Q: The target is a putative transcription regulator from Clostridium, possibly a single domain of it.
Target sequence: MFSLGVIIMAKLIENPKDMIFQSAKSIAKSKGIDKVNIRLVAKDCGIAVGTIYNYFPQKKDLIIAIIEDFWSGAFKEIRKHNAENKDFLAQVTSTYNCLSFYLSNFKENWIHQLSFLKADEKMAGRKKEDEYFENVYGIIVRAIENDPKISENIWDEEFTKEKFASFVFNNMLIMLRSDEKHIGFFIQCLKKILYSK
Starting nanobody, numbered sequentially along the chain: EVQLVESGGGTVQPGGSLRLSCEVSGTLYDFNIMGWDRQAPGKQRELVATITSYGFTNYADSVKGRFAISRDKDKNTVYLEMNNLKPEDTAVYYCDVFQFDLASGRMTLSWGQGTQVTVSS

Computed backbone of the complex, before any changes:
């Protein structure tokens, strides 16, 4: 009992930045990201406000850290689930389920950040010969191209991979904003589009 | 907008170590997540590690305890220290950056050409 208490104290001292961050994340989850502030975090951690300023000089630094952690965690789970699967529709399903799970922990306060994901697509098609991707649509197009079950003959001058990727992405955003728990109907629609004659 | 150049790859024996570096040039937003992916022959690309702009890390289960990601914000460089390397770690390793402009809502994901890591006896 005494040894365990000493070990816990030592770990808290070793990781003050992480302790502060976990408190801020907990507040964001329970009260909303707009309620995160340095004084509240200091009170929750039982530390002086000045200690927090050493790691997070402004409220926005905590907000950015929380949003970055969300994206890092979501990308880890999405990539883990998709690593061995070339099935595009399964990737859409797992991606949606992962994002929906992470969003359920952070109410609507940062959903506006997701709606910005479709902003300014004037770079679409820029550097078509480059291996660098600057937008999410390119990631989706690559997933379509890697699925051998999707016939190349369904694409034409009007029905392009890029327009389809935009359609998939924008509809995922709409469903995430409405807190849709599953995307079964959407997947059935995509299946009819991709495999229909 | 950004360019990423990986270096530090090579051939090592099992149990060996390598340190990968990735230099980032161009405009980098304040909101960014840097990381490493890898693609082994015959497999899809998989996440290895990420590091946020505030230094918080995530690792794939297969590399936890063996690999360490770090970054030098002054040089816009991210590192991957790989220890106790196994034949299963043989892959092309790609540096990537995900960034988000909170003002405009623009999101980008960029990566480099990759560097080969080969672990063989």
């Amino acid at each position: 009992m005494f040894s365990l208490g000493v070990i816990i104290m030592a770990k808290l001292i070793e990781n003050p930045k992480d302790m502060i961050f976990q408190s801020a994340k907990s507040i964001a989850k329970s009260k909303g990201i707009d309620k995160v502030n340095i004084r509240l975090v200091a009170k929750d951690c039982g530390i002086a406000v000045g200690t927090i300023y050493n790691y997070f000089p402004q409220k926005k630094d905590l907000i950015i850290a929380i949003i970055e952690d969300f994206w890092s965690g979501a990308f880890k789970e999405i990539r883990k689930h998709n690593a061995e699967n070339k099935d595009f529709l399964a990737q859409v399903t797992s991606t949606y389920n992962c994002l929906s799970f992470y969003l359920s922990n952070f109410k609507e306060n940062w959903i506006h950040q997701l709606s910005f994901l479709k902003a300014d697509e004037k770079m679409a098609g820029r550097k078509k010969e480059d291996e660098y991707f600057e937008n999410v649509y390119g990631i989706i197009v690559r997933a379509i191209e890697n699925d051998p079950k999707i016939s190349e003959n369904i694409w034409d001058e009007e029905f392009t991979k890029e327009k389809f990727a935009s359609f998939v992405f924008n509809n995922m955003l709409i469903m995430l904003r409405s807190d849709e728990k599953h995307i079964g109907f959407f997947i059935q629609c995509l299946k009819k589009i991709l495999y229909s004659k | 907008e950004v360019q990423l150049v990986e270096s530090g790859g090579g051939t090592v024996q099992p149990g060996g170590s390598l340190r990968l570096s990735c230099e980032v040039s161009g405009t980098l937003y304040d909101f960014n997540i840097m990381g490493w992916d890898r693609q082994a022959p015959g497999k899809q690309r998989e996440l290895v590690a990420t590091i946020t702009s505030y230094g918080f890390t995530n690792y794939a289960d297969s590399v936890k305890g063996r690999f360490a990601i770090s970054r030098d914000k002054d040089k816009n460089t991210v590192y991957l220290e790989m220890n106790n390397l196994k034949p299963e770690d043989t892959a092309v390793y790609y540096c990537d950056v995900f960034q988000f402009d909170l003002a405009s809502g623009r999101m980008t994901l960029s990566w480099g050409q990759g560097t080969q890591v080969t672990v063989s006896s």
Every structure and every binding outcome discussed here is computed by a prediction model; none comes from a laboratory measurement. The first step is N32Y, in CDR1. What's the binding verdict on N32Y?

A: Unfavorable: much weaker predicted binding than the baseline, which remains the starting design. In that design, the backbone of N32 hydrogen-bonds to E68 on a target helix, while its side chain has no listed contact of its own. With Y32 the model no longer settles on a reliable placement, so there are no new contacts to read. A likely reason is size: tyrosine is much bulkier than asparagine and may not fit so close to the helix.

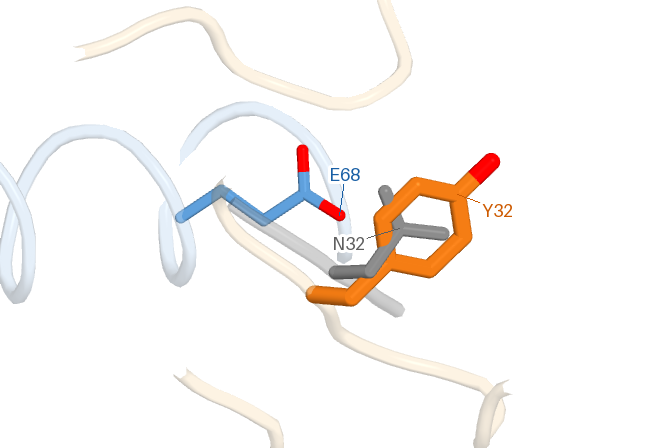
Close-up of N32Y, with the old side chain in gray, the new one in orange and target residue E68 in blue. These views use one predicted model apiece and draw its polar contacts as dashes; the text counts only contacts that most of the models share.

Q: The next step is L102M, in CDR3. We would like to know, if possible, whether the L102M variant should be considered a downgrade from the baseline.

A: No, essentially a lateral move in the predictions, so L102 stays. L102 rests against I64 of the target, whereas M102 only grazes I67. Elsewhere, the binder's W111 trades R142 for I139, and the binder's F56 loses its contact with the target's own F56. Leucine and methionine are both greasy and similar in size, which may be why so little changes overall.

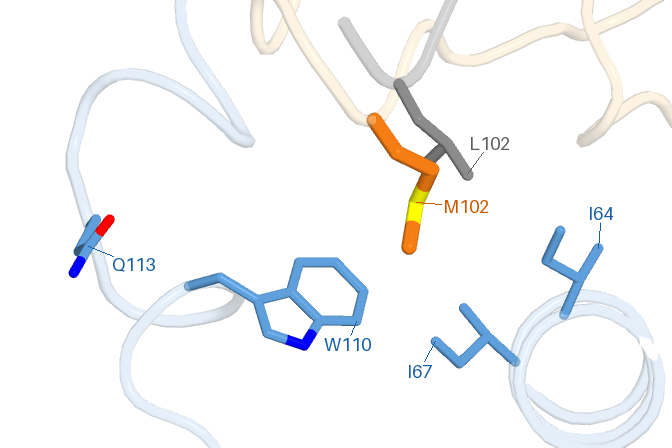
Close-up of L102M, with target residues I64, I67, W110 and Q113 drawn.

Q: Good or bad for binding: F56M, in CDR2?

A: Bad, and by a wide margin in the predictions; the baseline keeps F56. The binder's F56 packs against K17, F21 and F56 of the target, a pocket with two aromatic rings of its own. With M56 the predicted complex becomes too uncertain to describe. Methionine is greasy too, so greasiness alone does not seem to be enough here. The inference is that the flat aromatic ring matters.

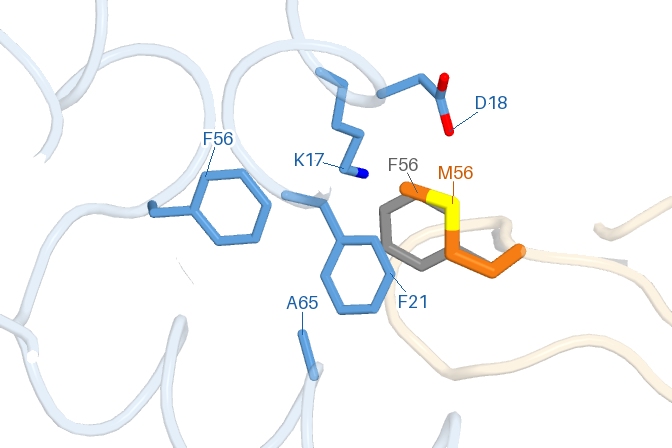
Close-up of F56M, with target residues K17, D18, F21, F56 and A65 drawn.

Q: Next comes T108S, near the end of CDR3. What's the binding verdict on T108S?

A: Indifferent: no real change in predicted binding, and the baseline is still the starting design. T108 has only a light contact with E134, and S108 has an equally light one with Y132. Nearby, R106 gains packing on Y132, while W111 again swaps R142 for I139. Serine is simply threonine without a methyl group, so a small effect at a lightly used position is unsurprising.

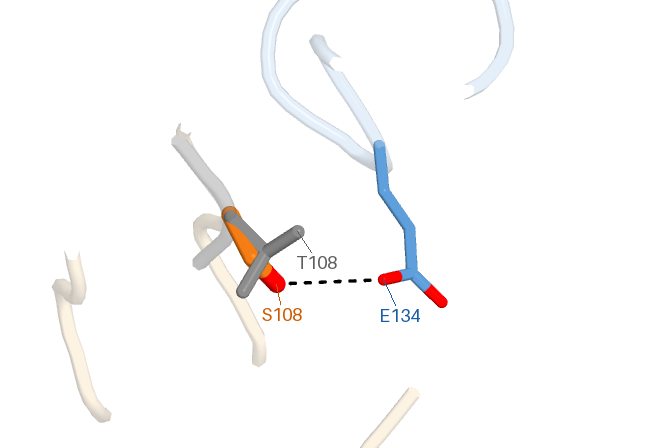
Close-up of T108S, with target residue E134 drawn.

Q: The following step makes three CDR3 substitutions together: F100L, R106K and T108S. We would like to know, if possible, whether the F100L, R106K, T108S variant should be considered a downgrade from the baseline.

A: No, an upgrade: predicted binding is better, and all three substitutions enter the baseline. The contacts do not explain why. F100 packs on L117 of the target, but L100 has no lasting contact. R106 forms a salt bridge with E134, while K106 lies against Y132 instead. S108 again touches Y132 only lightly, and W111 loses R142. T108S alone made no real difference, so the gain probably involves F100L, R106K or the combination, but nothing here separates them.

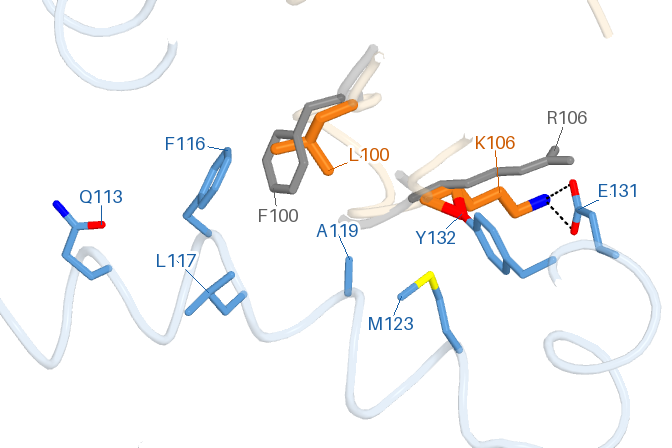
Close-up of R106K and F100L, with target residues including L117, E131 and Y132 drawn.

Q: L102M now returns, this time on a baseline that carries L100, K106 and S108. Good or bad for binding: L102M?

A: Neither good nor bad, according to the predictions, so L102 stays once more. L102 packs on I64. M102 spreads itself thinly, with faint contacts to I64, I67 and L114, while M107 gains packing on F133. The result matches the earlier one on the starting design. Exchanging one flexible greasy side chain for another appears to be tolerated at this position.

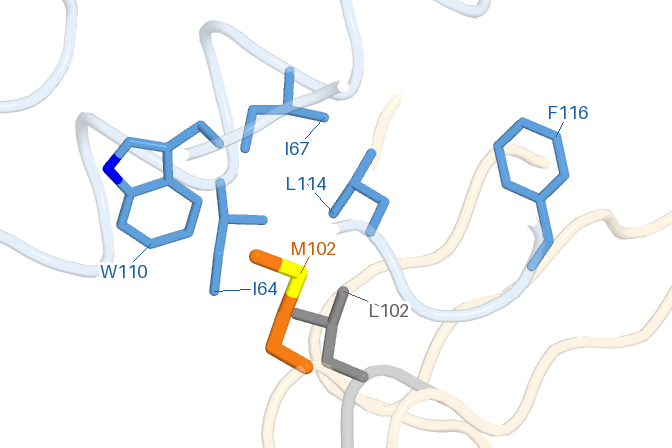
Close-up of L102M on the newer baseline, with target residues I64, I67, W110, L114 and F116 drawn.

Q: The next step is S108R, at the CDR3 position that recently changed from threonine. What's the binding verdict on S108R?

A: Indifferent: no real change in predicted binding, and S108 remains in the baseline. At this stage S108 has just a slight contact with Y132, and R108 finds no stable partner on the target at all. Little is held here, so little is lost. The long, charged arginine probably points into water, which would explain why it neither helps nor harms.

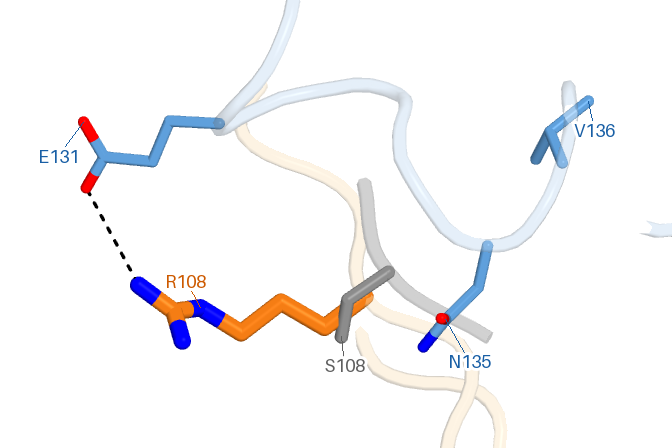
Close-up of S108R, with target residues E131, N135 and V136 drawn.

Q: One position along in CDR3 comes L109F. We would like to know, if possible, whether the L109F variant should be considered a downgrade from the baseline.

A: No, an upgrade in predicted binding, and F109 joins the baseline. L109 packs on I139 alone. F109 reaches F75, V136 and I139, and its backbone hydrogen-bonds to N135. The neighborhood changes as well: K106 forms a salt bridge with E134, and the backbone of M107 bonds to the backbones of Y132 and E134. A plausible reason is that the larger aromatic side chain covers more of this greasy patch.

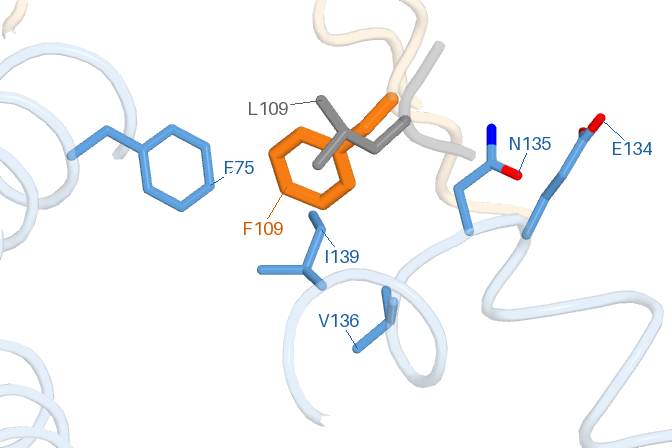
Close-up of L109F, with target residues F75, E134, N135, V136 and I139 drawn.

Q: Now three substitutions are made at once: F56G in CDR2, with F98Y and S108T in CDR3. Good or bad for binding: F56G, F98Y and S108T together?

A: Bad, with a large predicted loss, and none of the three is kept. In the baseline, the binder's F56 packs on K17, F21 and F56 of the target, and F98 packs on W71 and F75. S108, which now has more to do than before, hydrogen-bonds to E134 and packs against it. The triple variant gives no dependable complex, so its contacts cannot be compared. The step does not say which substitution is at fault. F56G is a reasonable suspect, because glycine removes the side chain entirely and F56M alone also did badly on the starting design.

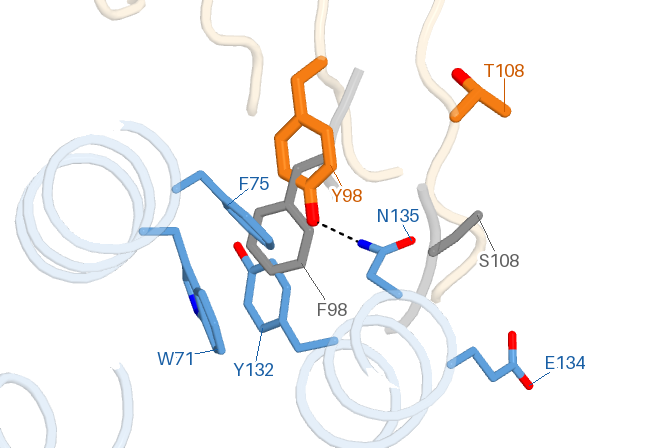
Close-up of F98Y and S108T, with target residues W71, F75, Y132, E134 and N135 drawn.

Q: Attention moves to CDR1 with F31Y. What's the binding verdict on F31Y?

A: Unfavorable: much weaker predicted binding, and the baseline keeps F31. F31 packs on I64, I67, E68 and W71, all on one target helix. With Y31 the model loses its confidence in how the two proteins fit together. Tyrosine is phenylalanine plus a hydroxyl group, so the likely problem is a polar group placed among mostly greasy neighbors.

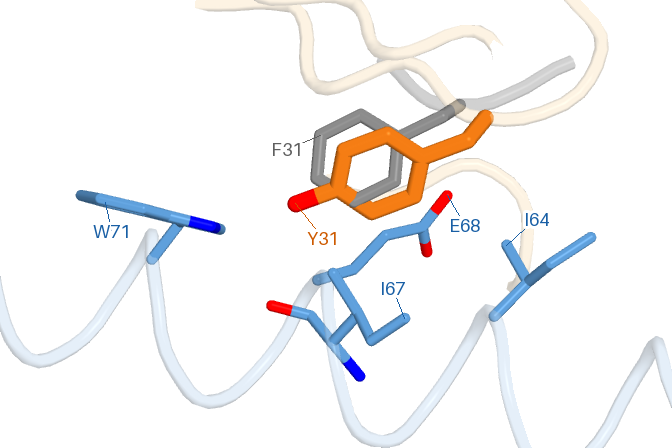
Close-up of F31Y, with target residues I64, I67, E68 and W71 drawn.

Q: The next step joins N32G in CDR1, N58E in CDR2 and L102F in CDR3. We would like to know, if possible, whether the N32G, N58E, L102F variant should be considered a downgrade from the baseline.

A: Yes, a downgrade, and a large one in the predictions; the baseline is unchanged. The backbone of N32 bonds to E68, N58 hydrogen-bonds to S72 and packs on K76, and L102 packs on I64. No trustworthy arrangement emerges for the variant, so the fate of those contacts is unknown. Glycine may loosen the chain just where the backbone bond to E68 forms, but that is only one possibility. The three substitutions arrive together, and the blame cannot be divided.

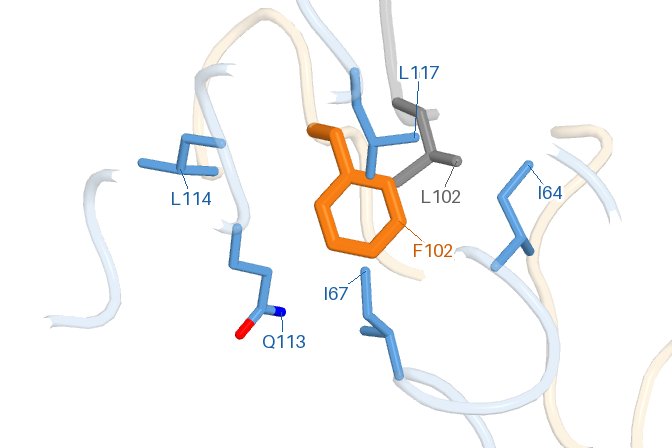
Close-up of L102F, with target residues I64, I67, Q113, L114 and L117 drawn.

Q: Position 31 comes up again, with F31H. Good or bad for binding: F31H?

A: Bad: predicted binding is far weaker, and F31 stays. This time there is a complex to inspect. H31 keeps its packing on I64 but loses I67, E68 and W71. The damage extends further, as the N32 backbone bond to E68 disappears, along with the K106 salt bridge to E134 and the M107 backbone bond to E134. Histidine's ring is smaller and more polar than phenylalanine's, which probably makes it a poor match for this greasy surface.

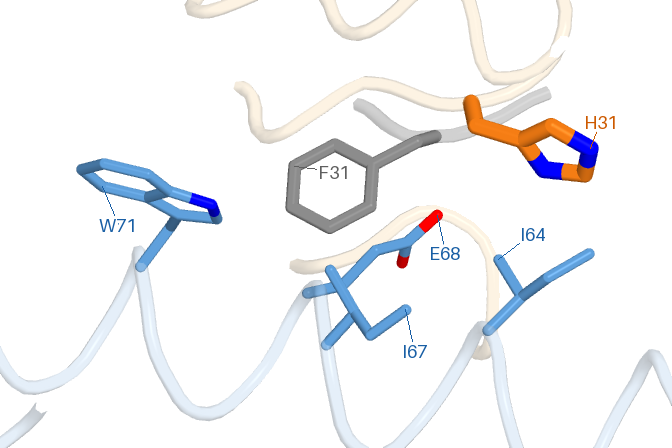
Close-up of F31H, with target residues I64, I67, E68 and W71 drawn.

Q: The same CDR1 position is then given a branched side chain, F31I. What's the binding verdict on F31I?

A: Favorable: stronger predicted binding, and I31 enters the baseline. I31 keeps I64, I67 and E68 but gives up W71, and Y54 loses its packing on E68. The list of contacts therefore gets shorter, and it does not account for the gain. One inference that fits every variant so far at this position is that the side chain should be purely greasy: isoleucine is, while tyrosine and histidine are not.

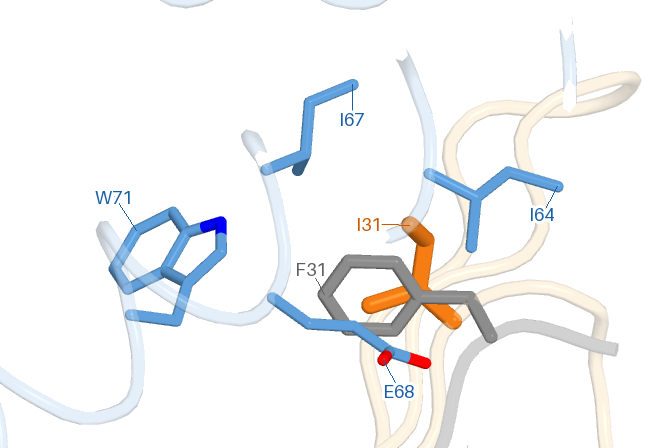
Close-up of F31I, with target residues I64, I67, E68 and W71 drawn.

Q: Back in CDR3, the next step is A103R. We would like to know, if possible, whether the A103R variant should be considered a downgrade from the baseline.

A: No, essentially a lateral move in predicted binding, and A103 remains. The backbone of A103 hydrogen-bonds to K118, and R103 has no settled contact in its place. The backbone of G105 gains a bond to S115, while K106 loses its packing on E131. One backbone bond goes and another appears, which may be why the result is level. The arginine side chain itself adds nothing visible.

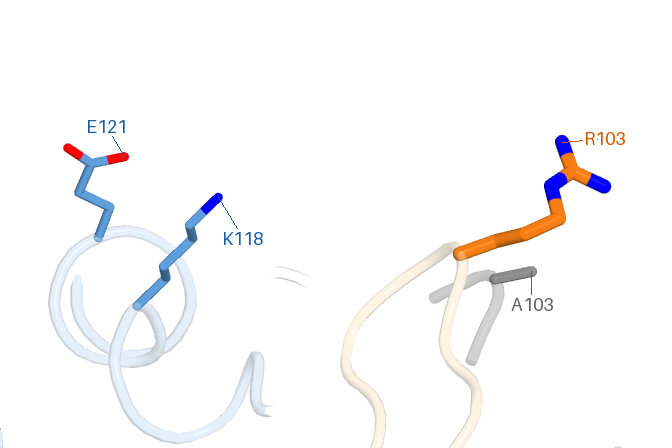
Close-up of A103R, with target residues K118 and E121 drawn.

Q: Another triple follows: N58D in CDR2, with L102F and K106L in CDR3. Good or bad for binding: N58D, L102F and K106L together?

A: Bad, by a large predicted margin, and the baseline is kept. Taken singly, some new contacts look attractive: D58 packs on K76 and forms a salt bridge with it, and F102 packs on L114 and L117, where L102 only brushes I64, I67 and K118. But D58 loses the hydrogen bond N58 makes to S72, and L106 loses K106's packing on E131 and Y132. The whole binder also shifts on the target, costing T50 its bond to S72 and Y59 its backbone bond to K76. Bulky F102 may help push the binder out of place, but the step cannot isolate any one cause.

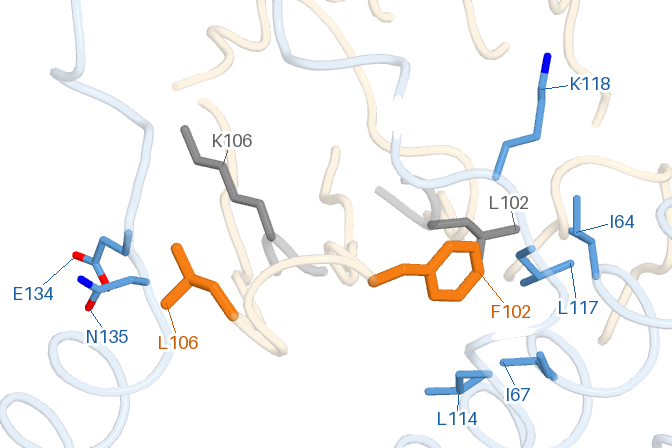
Close-up of L102F and K106L, with target residues including I64, L114, L117 and E134 drawn.

Q: Position 31 now holds isoleucine, and the next step is I31T. What's the binding verdict on I31T?

A: Unfavorable: weaker predicted binding, so I31 stays. T31 holds on to I64 but loses I67 and E68. D30 next door gains a salt bridge with K60, yet K106 loses its packing on E131 and Y132, and M107 loses its backbone bond to Y132. Threonine is close to isoleucine in shape but smaller, and it carries a hydroxyl group. Its extra polarity is the likely weakness here, in line with tyrosine and histidine.

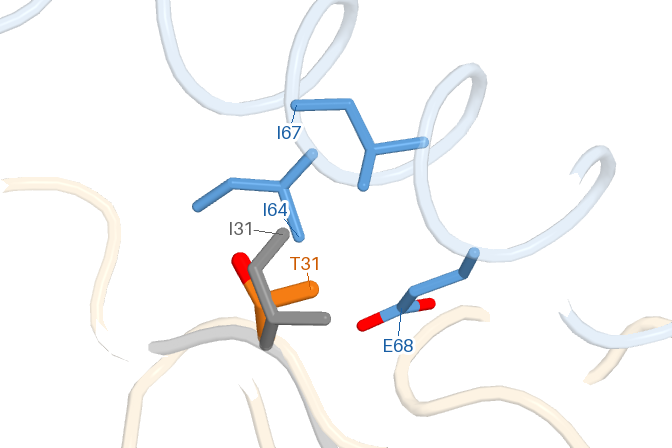
Close-up of I31T, with target residues I64, I67 and E68 drawn.

Q: In CDR2 comes Y54R. We would like to know, if possible, whether the Y54R variant should be considered a downgrade from the baseline.

A: Yes, a downgrade in predicted binding, and Y54 is retained. Y54 packs on F56, D61, I64 and A65 of the target, hydrogen-bonds to D61, and bonds to K17 through its backbone. R54 preserves much of this: the backbone bond stays, a salt bridge to D61 replaces the hydrogen bond, and I64 and A65 are still covered. T52 even gains a hydrogen bond to E68. What goes missing is the packing on the target's F56, so the loss of an aromatic ring beside another one probably outweighs the added charge pairing.

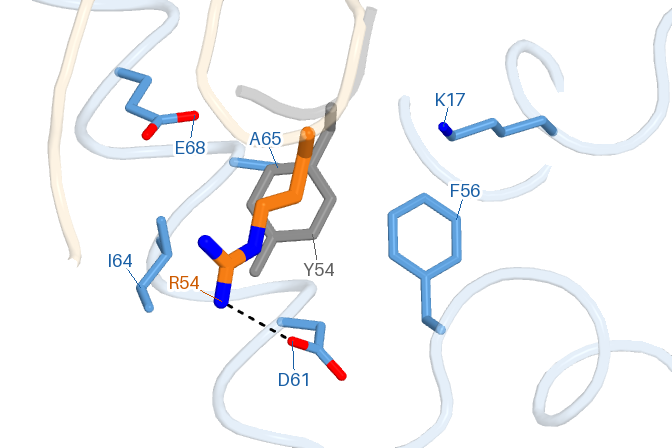
Close-up of Y54R, with target residues K17, F56, D61, I64, A65 and E68 drawn.

Q: The last step is G105L, in CDR3. Good or bad for binding: G105L?

A: Bad: predicted binding is weaker, and G105 stays. G105 has only a slight contact with Y132. L105 packs on S115 and A119, but S108 loses its hydrogen bond to E134. E1 also moves away from E134, which is no obvious loss, since both are negatively charged. The inference is that a bulky side chain at 105 disturbs the loop more than its new packing repays.

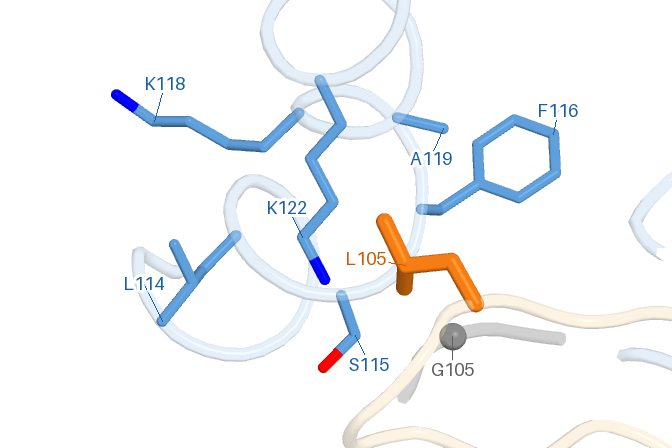
Close-up of G105L, with target residues including S115, K118 and A119 drawn.

Q: Which design is the overall best, and how does it differ from the start?

A: It is the baseline that includes F31I, F100L, R106K, T108S and L109F, and its predicted binding is far better than that of the starting design.
Final sequence: EVQLVESGGGTVQPGGSLRLSCEVSGTLYDINIMGWDRQAPGKQRELVATITSYGFTNYADSVKGRFAISRDKDKNTVYLEMNNLKPEDTAVYYCDVFQLDLASGKMSFSWGQGTQVTVSS

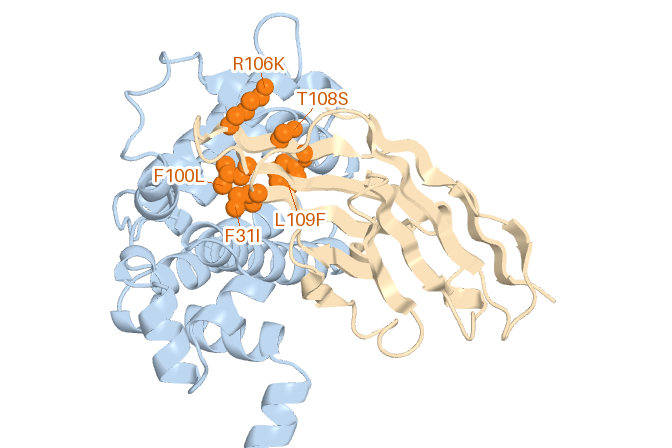
The whole final complex, with the target in pale blue, the binder in pale orange, and the side chains that differ from the start as orange spheres.

Q: What, then, does this target want from a binder?

A: The predictions favor greasy side chains against the greasy parts of its helices, with polar contacts around them. At position 31, facing I64 and I67, they favor isoleucine, then phenylalanine; tyrosine, histidine and threonine all do worse, so polar groups are best avoided there. At 109, phenylalanine is preferred to leucine, over F75, V136 and I139. At 56, phenylalanine is preferred to methionine against the target's F21 and F56, and at 54 tyrosine is preferred to arginine beside F56 and D61.

Space matters too. The predictions favor asparagine over bulky tyrosine at 32, where the backbone bonds to E68, and glycine over leucine at 105. Other positions are forgiving: 102 accepts methionine in place of leucine, and 103 accepts arginine in place of alanine. At 108, threonine, serine and arginine score alike when tested singly, though arginine was tried before F109 was in place and S108 began bonding to E134.

Some questions stay open. L100 and K106 come from a successful combination, so their separate worth is unknown. Changes at 58 and 98, and phenylalanine at 102, appear only in combinations that fail, which is a reason for caution rather than proof against them. Several polar contacts in the final model were never tested by substitution: D37 and D96 with R79, S53 with E68, and T50 with S72. Keeping them is the cautious choice.